# Minibinder design against CoA transferase subunit A

The target was CoA transferase subunit A from unclassified Candidatus Rokubacteria.

Target sequence: MNALQAGVMNVPFAPVRGLLHTDYMKVRPDFRTMANPYDPSEEIALVPAIAPDVAVFHGFRGDRAGNVVTSGALDAKLIAQASRVTIATVEEVVDADLAREPHTGALVSGIHVTAVVEVPRGAHPTACAGYYADDVEHIREYLRAAAADETFRAYLARYVLGTRDHAEYLARVAEGRVAVASGP

Starting binder sequence: GPRVVFPNGTREELREVLERLLESPPSGFVPLAMVQQLKEILRRVAGLDPQDFVRRLLGNSDFFRRDFFRR

The two are predicted to dock like this:
Amino acid sequence: MNALQAGVMNVPFAPVRGLLHTDYMKVRPDFRTMANPYDPSEEIALVPAIAPDVAVFHGFRGDRAGNVVTSGALDAKLIAQASRVTIATVEEVVDADLAREPHTGALVSGIHVTAVVEVPRGAHPTACAGYYADDVEHIREYLRAAAADETFRAYLARYVLGTRDHAEYLARVAEGRVAVASGP
Amino acid sequence: GPRVVFPNGTREELREVLERLLESPPSGFVPLAMVQQLKEILRRVAGLDPQDFVRRLLGNSDFFRRDFFRR
């Protein structure tokens, strides 16, 4: 199971709703909890990814040596060290040597990073500290769509299947906002 | 435009690994942001069609499930 989750469990942890206040939390002390950023009245469990073939995580900045500054999550460092291939998406690639600069996040050493891909707003619709907040309106649209199979398929067709790249996805999100604003 | 760097690998090595991932996707769920990040990675790192990725992901319902923010 865990080894087969490599590609999709590439973040240092996966949010899981169904484990809170269960006996399972008692036998897995490595799980953590946080408030659901999309529904703050809900708490969610975080399950660490373990030894995947491919790890993917999002960071703030990356340099040409593969050093990546990201949030202070310890699990990103552990997963990068344990994974055969680690790919970081970042808000920006910089020319500075990040190993030698002060930073407000955690540094993932470039020796563990296979590729760095610049994807501005790559955590959307979730926040990226210091860059942008949660897109609460889009998160609510997603949650409404996810309530039924037909509406979820329509959401995927519009935002995931119907967009070739992240820039087109973001443009599609912005179009939805303009239409709502002009409604009244 | 947006940059890609390869400090510890080659594009061909990454394409091979990513192709294997698509052929045998693990079970579990994937956050929406991760799907979009993987689309960019497949397109820009591996030169693979991201629409093929999304179709394969959606064909495996355990991989991209609508309930990743609830049970």
């Amino acid at each position: 199971m865990n080894a087969l989750q490599a590609g999709v469990m590439n973040v240092p942890f996966a949010p899981v709703r169904g484990l809170l206040h269960t006996d399972y939390m008692k036998v897995r002390p490595d799980f953590r909890t946080m408030a659901n950023p999309y529904d703050p009245s809900e708490e969610i469990a975080l399950v660490p990814a373990i030894a995947p073939d491919v790890a993917v995580f999002h960071g703030f900045r990356g340099d040409r040596a593969g050093n990546v500054v990201t949030s202070g999550a310890l699990d990103a460092k552990l997963i990068a060290q344990a994974s055969r291939v680690t790919i970081a998406t970042v808000e920006e690639v910089v020319d500075a040597d990040l190993a030698r600069e002060p930073h407000t996040g955690a540094l993932v050493s470039g020796i563990h990073v296979t590729a760095v891909v610049e994807v501005p707003r790559g955590a959307h619709p979730t926040a990226c500290a210091g860059y942008y907040a949660d897109d609460v309106e889009h998160i609510r649209e997603y949650l409404r769509a996810a309530a039924a199979d037909e509406t979820f398929r329509a959401y995927l067709a519009r935002y995931v299947l119907g967009t070739r790249d992240h820039a087109e996805y973001l443009a599609r999100v912005a179009e939805g906002r303009v239409a709502v604003a002009s409604g009244p | 435009g947006p940059r890609v760097v390869f400090p510890n690998g080659t594009r061909e090595e990454l394409r091979e690994v990513l192709e294997r991932l698509l052929e045998s996707p693990p079970s579990g769920f994937v956050p929406l942001a991760m799907v979009q990040q993987l689309k960019e990675i497949l397109r820009r790192v591996a030169g693979l069609d991201p629409q093929d990725f999304v179709r394969r992901l959606l064909g495996n319902s355990d991989f991209f499930r609508r309930d990743f923010f609830r049970r």

Nothing was measured in the laboratory: all structures and effects on binding were predicted by a model.

Design 1. The starting binder, the first parent, received P2L and Q36L. P2, in the N-terminal loop, lay against target E118, and Q36, in helix 2, against target Y169. The variant was predicted to outperform the parent as a binder and became the new parent. The pose shifted, and the leucines kept those contacts while L2 reached target P120 and L36 target H166. Added nonpolar contact may explain the gain, though neither mutation was tested alone.

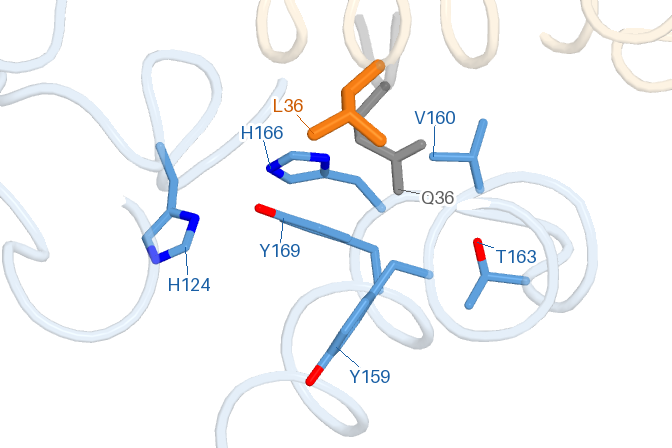
Q36L, with the old side chain in gray, the new one in orange, and target residues including H166 and Y169 in blue. Dashes in these pictures mark polar contacts in a single prediction; only those that persist from model to model count as bonds in the text.

Design 2. V4W, N8V, L32W and E40Y came together. On the target, strand residue V4 touched V117, and loop residue N8 hydrogen-bonded to the G110 and V113 backbones. In helix 2, L32 rested on target P125, Y142 and Y155, and E40 on target V119, D165 and H166. Predicted engagement faded sharply, and the parent stayed. No reliable pose emerged, so crowding by the aromatic rings and loss of the asparagine's hydrogen bonds remained only possible causes.

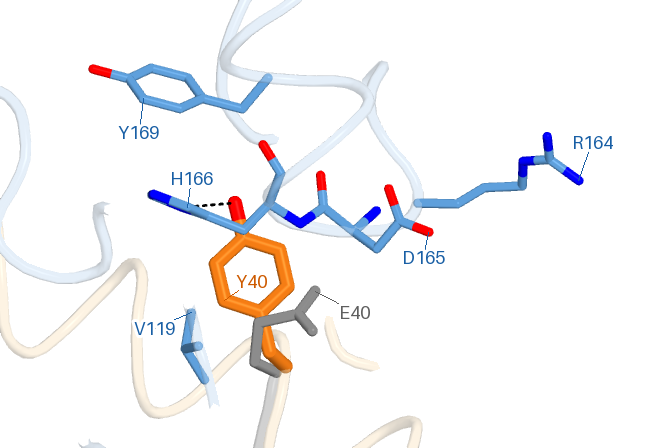
E40Y beside target V119, D165, H166 and Y169.

Design 3. This design combined E13Q, P31F, M34L and Q37R. E13 and P31 had no consistent target partner. In helix 2, M34 grazed target V56, while Q37 touched target T89 and hydrogen-bonded to the G122 backbone. The set was computed to be about neutral for binding and was not kept. In a shifted pose, L34 settled on target V56, and R37 added contact with target H58 and a hydrogen bond to T89. Losses around target V160 and L161 may have offset these gains.

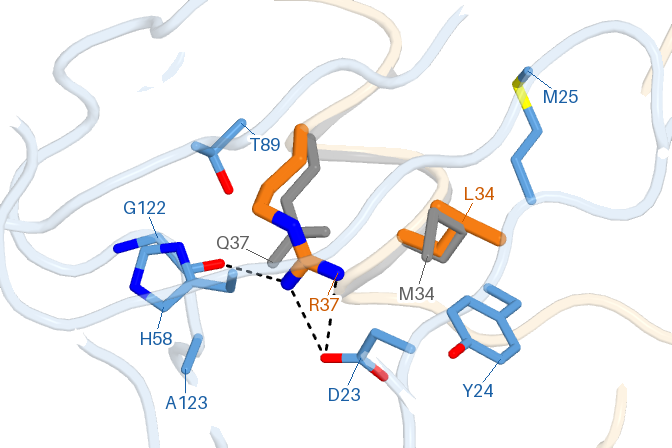
Q37R and M34L with target residues including H58, T89 and G122.

Design 4. The mutations were R3E, L38W, R44F and F64Y. Strand residue R3 formed a salt bridge with target D95 and hydrogen-bonded to the V93 backbone. L38 brushed target V56, R44 bonded to the target's E118 backbone, and F64 lay on target F152 and L156. Per the model, the set probably lowered affinity greatly, and it was dropped. E3 paired with target R64 instead, and W38 and F44 found nonpolar partners, but Y64 had no steady contact. Losing the arginines' polar bonds may have outweighed the new packing.

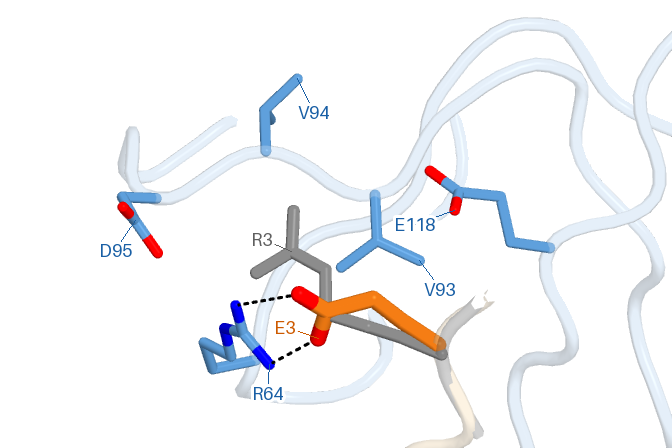
R3E near target R64, V93, D95 and E118.

Design 5. I41V was paired with F68A. I41, in helix 2, sat among target V56, I87 and T89, and F68, in helix 4, touched target Y142 and L143. The variant was expected to roughly match the parent as a binder, so the parent stayed. V41 retained only target I87, and A68 made no lasting contact. The full bulk of these side chains therefore seemed dispensable.

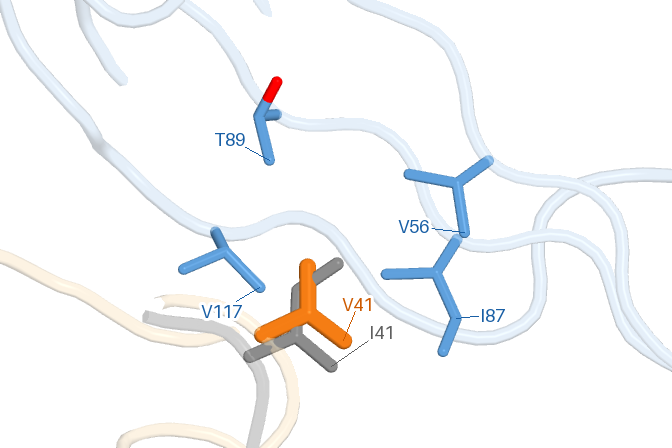
I41V among target V56, I87, T89 and V117.

Design 6. R3D and E40F replaced the arginine paired with target D95 and the glutamate bonded to the target's H166 backbone. Modelled engagement fell steeply, and neither mutation was kept. The pose moved, D3 held only its backbone pairing with target E118, and F40 lay on target H166 and Y169. Binder L2 lost its contacts too. Both acidic replacements of R3 had thus accompanied large losses, suggesting a role for arginine, although other mutations were present each time.

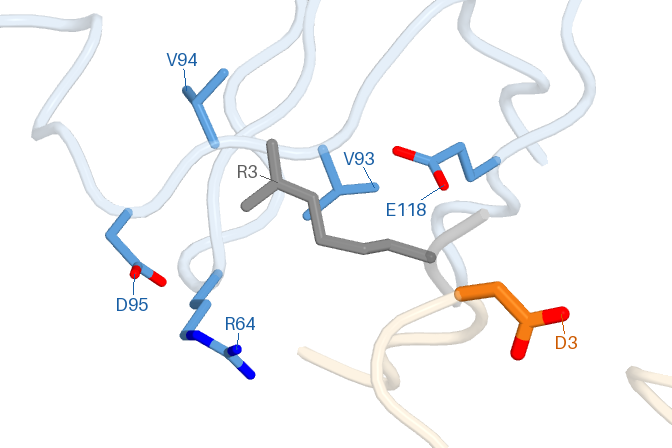
R3D near target R64, V93, D95 and E118.

Design 7. F6L, L14V, V17A and G59E were made together. Loop residue F6 touched target A115. In helix 1, L14 met target V85 and T114, and V17 also met V85, while G59, in helix 3, had no regular partner. The combination was predicted to favor binding and became the new parent. L6 and A17 kept their contacts, V14 only skimmed the target, and E59 made no stable contact. Smaller side chains may have eased the fit, but the contacts did not clearly explain the gain.

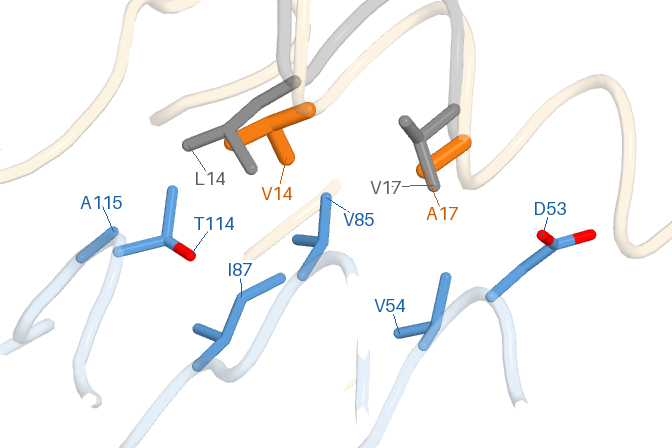
L14V and V17A with target residues including V85, I87 and T114.

Design 8. V5A was combined with M34L. Strand residue V5 leaned on target R64 and paired its backbone with target V116, and M34 now touched target Q5. Per the model, affinity probably changed little, and the parent was retained. A5 preserved the valine's interactions, while L34 moved to target V56. Backbone pairing needs no particular side chain, which could explain the tolerance for alanine.

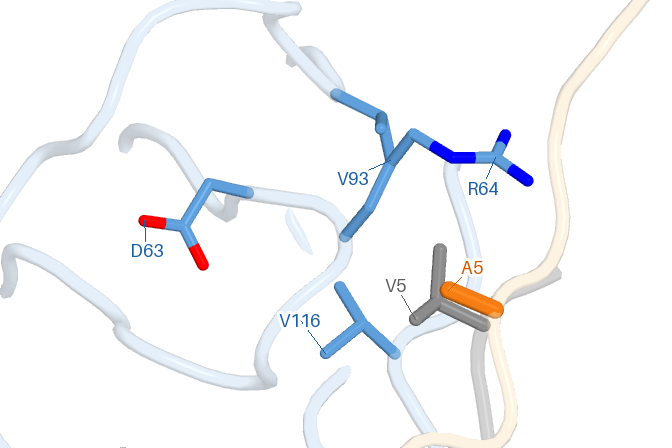
V5A beside target D63, R64, V93 and V116.

Design 9. The mutations were A33S and Q51N. A33, in helix 2, touched target A123. Q51, in helix 3, bonded to the target's L161 backbone and lay against its T163 and R164. The variant was predicted to bind about as well as the parent and was not adopted. S33 still met target A123, and N51 bonded to the target backbone at L161 and T163. These conservative replacements apparently filled the same roles.

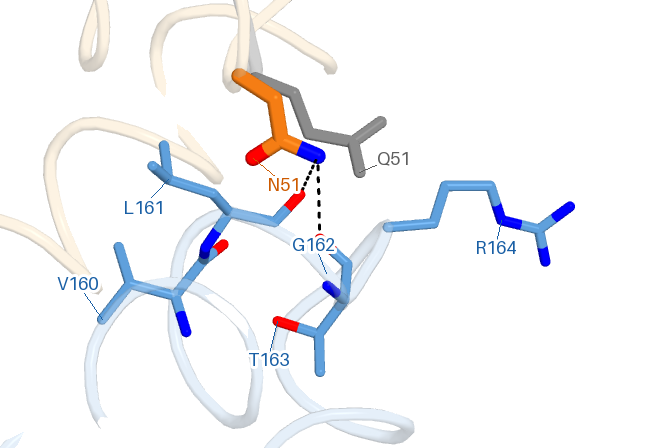
Q51N alongside target V160 through R164.

Design 10. V5A returned with Q51Y, changing the residues beside target R64 and L161, respectively. Computed engagement remained about steady, and the parent stayed. A5 again kept its strand pairing, while Y51 rested on target L161 without the glutamine's hydrogen bond. That bond seemed either unimportant or replaceable by packing.

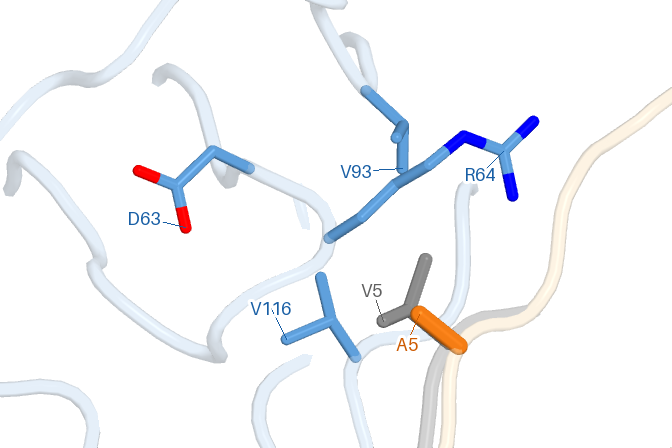
V5A with target D63, R64, V93 and V116.

Design 11. This design carried L6M, G9V, R20K and I41P. L6 touched target A115, G9 grazed target T114, R20 formed a salt bridge with target D53, and I41 sat on target V56, I87 and T89. The set was predicted to be strongly unfavorable for binding and was discarded. All the new residues still touched the target, and K20 kept the bridge, but binder P7 and N8 lost contacts. Proline, which lacks a backbone NH, may have strained helix 2, or replacing the flexible glycine may have distorted the loop.

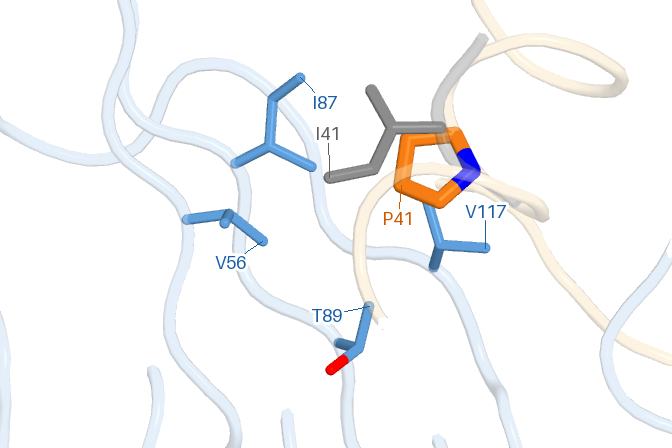
I41P among target V56, I87, T89 and V117.

Design 12. E13D, M34V, R43M and F69H were introduced. E13 brushed target V85, M34 met target Q5, R43 met target D165, and F69, in helix 4, lay on target L143 and A146. The model indicated essentially unchanged affinity, so the parent remained. D13 and M43 kept similar contacts, V34 lightly touched target V56, and H69 had no persistent partner. The packing of binder M34 and F69 probably contributed little.

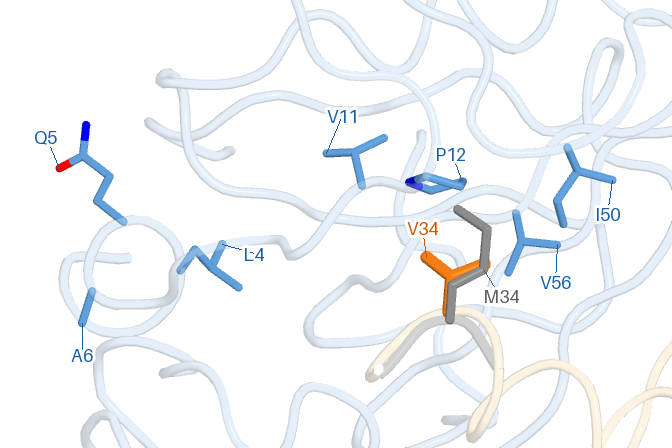
M34V with target residues including L4, Q5 and V56.

Design 13. L2S and A33P accompanied the reversions L6F and L36Q. On the target, L2 touched E118 and P120, L6 touched A115, A33 touched A123, and L36 touched H166 and Y169. The parent was predicted to be the better binder and was kept. S2 lost its contacts and Q36 lost target H166, whereas F6 and P33 kept their partners. This fitted a benefit from the leucines of design 1, though the other mutations could also have mattered.

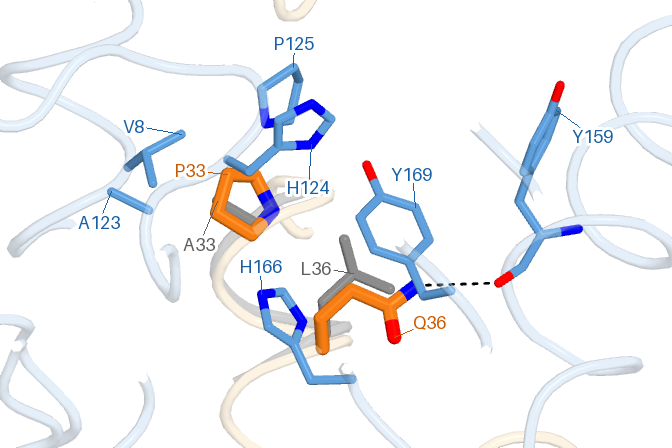
A33P and L36Q with target residues including A123, H166 and Y169.

Design 14. I41V and F69S shortened the side chains on target V56, I87 and T89 and on target L143 and A146, respectively. Predicted engagement held roughly level, and the parent stayed. V41 again retained only target I87, and S69 just reached target L143. As in design 5, valine at position 41 and the loss of a helix 4 ring appeared tolerable.

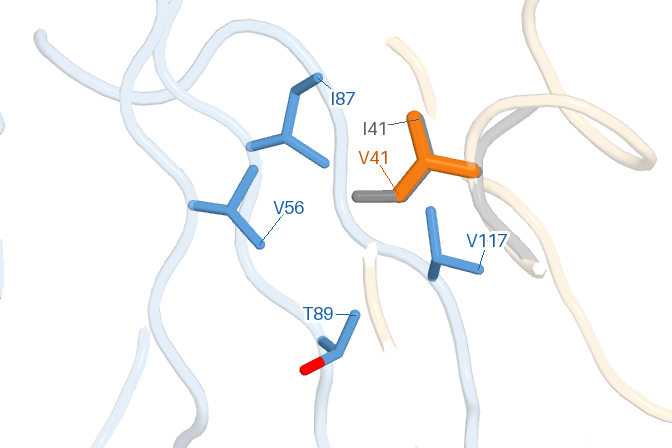
I41V beside target V56, I87, T89 and V117.

Design 15. The mutations were L6N, Q37E, K39W and R55T. L6 touched target A115, Q37 bonded to the target's G122 backbone, K39 in helix 2 hydrogen-bonded to target V160 and T163, and R55 skimmed target L161. The set was computed to be highly unfavorable for binding and was rejected. The binder could not be placed reliably, leaving no contacts to explain the result. One possibility was lost hydrogen bonding, since charged glutamate cannot donate as glutamine does and tryptophan lacks lysine's flexible amine.

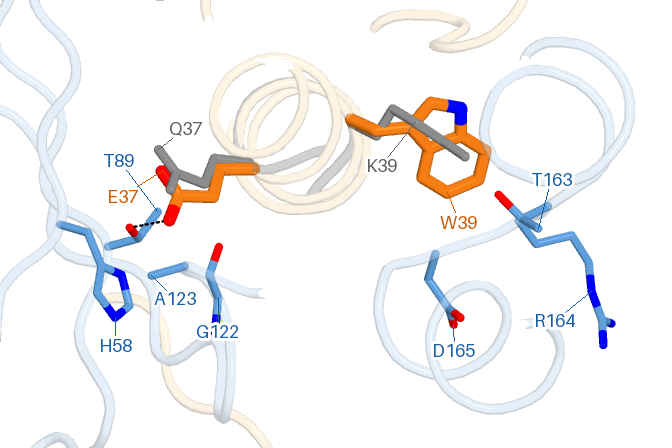
Q37E and K39W with target residues including T89, G122 and T163.

The best binder overall was design 7, which carried P2L, F6L, L14V, V17A, Q36L and G59E. It was predicted to bind better than the start, with a confidently modelled interface.

Final binder sequence: GLRVVLPNGTREEVREALERLLESPPSGFVPLAMVLQLKEILRRVAGLDPQDFVRRLLENSDFFRRDFFRR

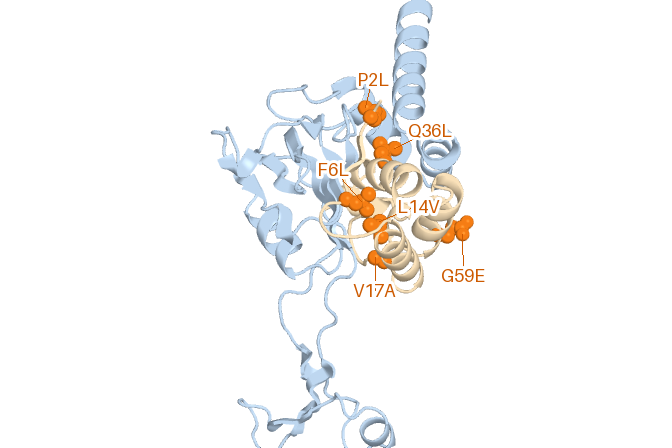
The final complex, with the target in pale blue, the binder in pale orange and side chains that differ from the start as orange spheres.

The predictions favored a binder strand paired with the target backbone at V116 and E118, with arginine at position 3 reaching target D95 and asparagine at 8 bonding to the target backbone at G110 and V113. Along helix 2, they favored aliphatic residues at 32 and 41, facing the target patches around Y142 and I87, and the hydrogen-bonding side chains of Q37, K39 and E40. Gains came with leucines at 2 and 36 and with smaller nonpolar residues at 6, 14 and 17, introduced alongside G59E. Because mutations always came in groups, each preference remained an inference.

Binder positions 5, 34, 51, 68 and 69 tolerated change without predicted benefit. The predictions argued against combinations that put an acid at 3 or 37, a proline in helix 2, valine at 8 or 9, or large aromatic rings at 4, 32, 38, 39, 40 or 44.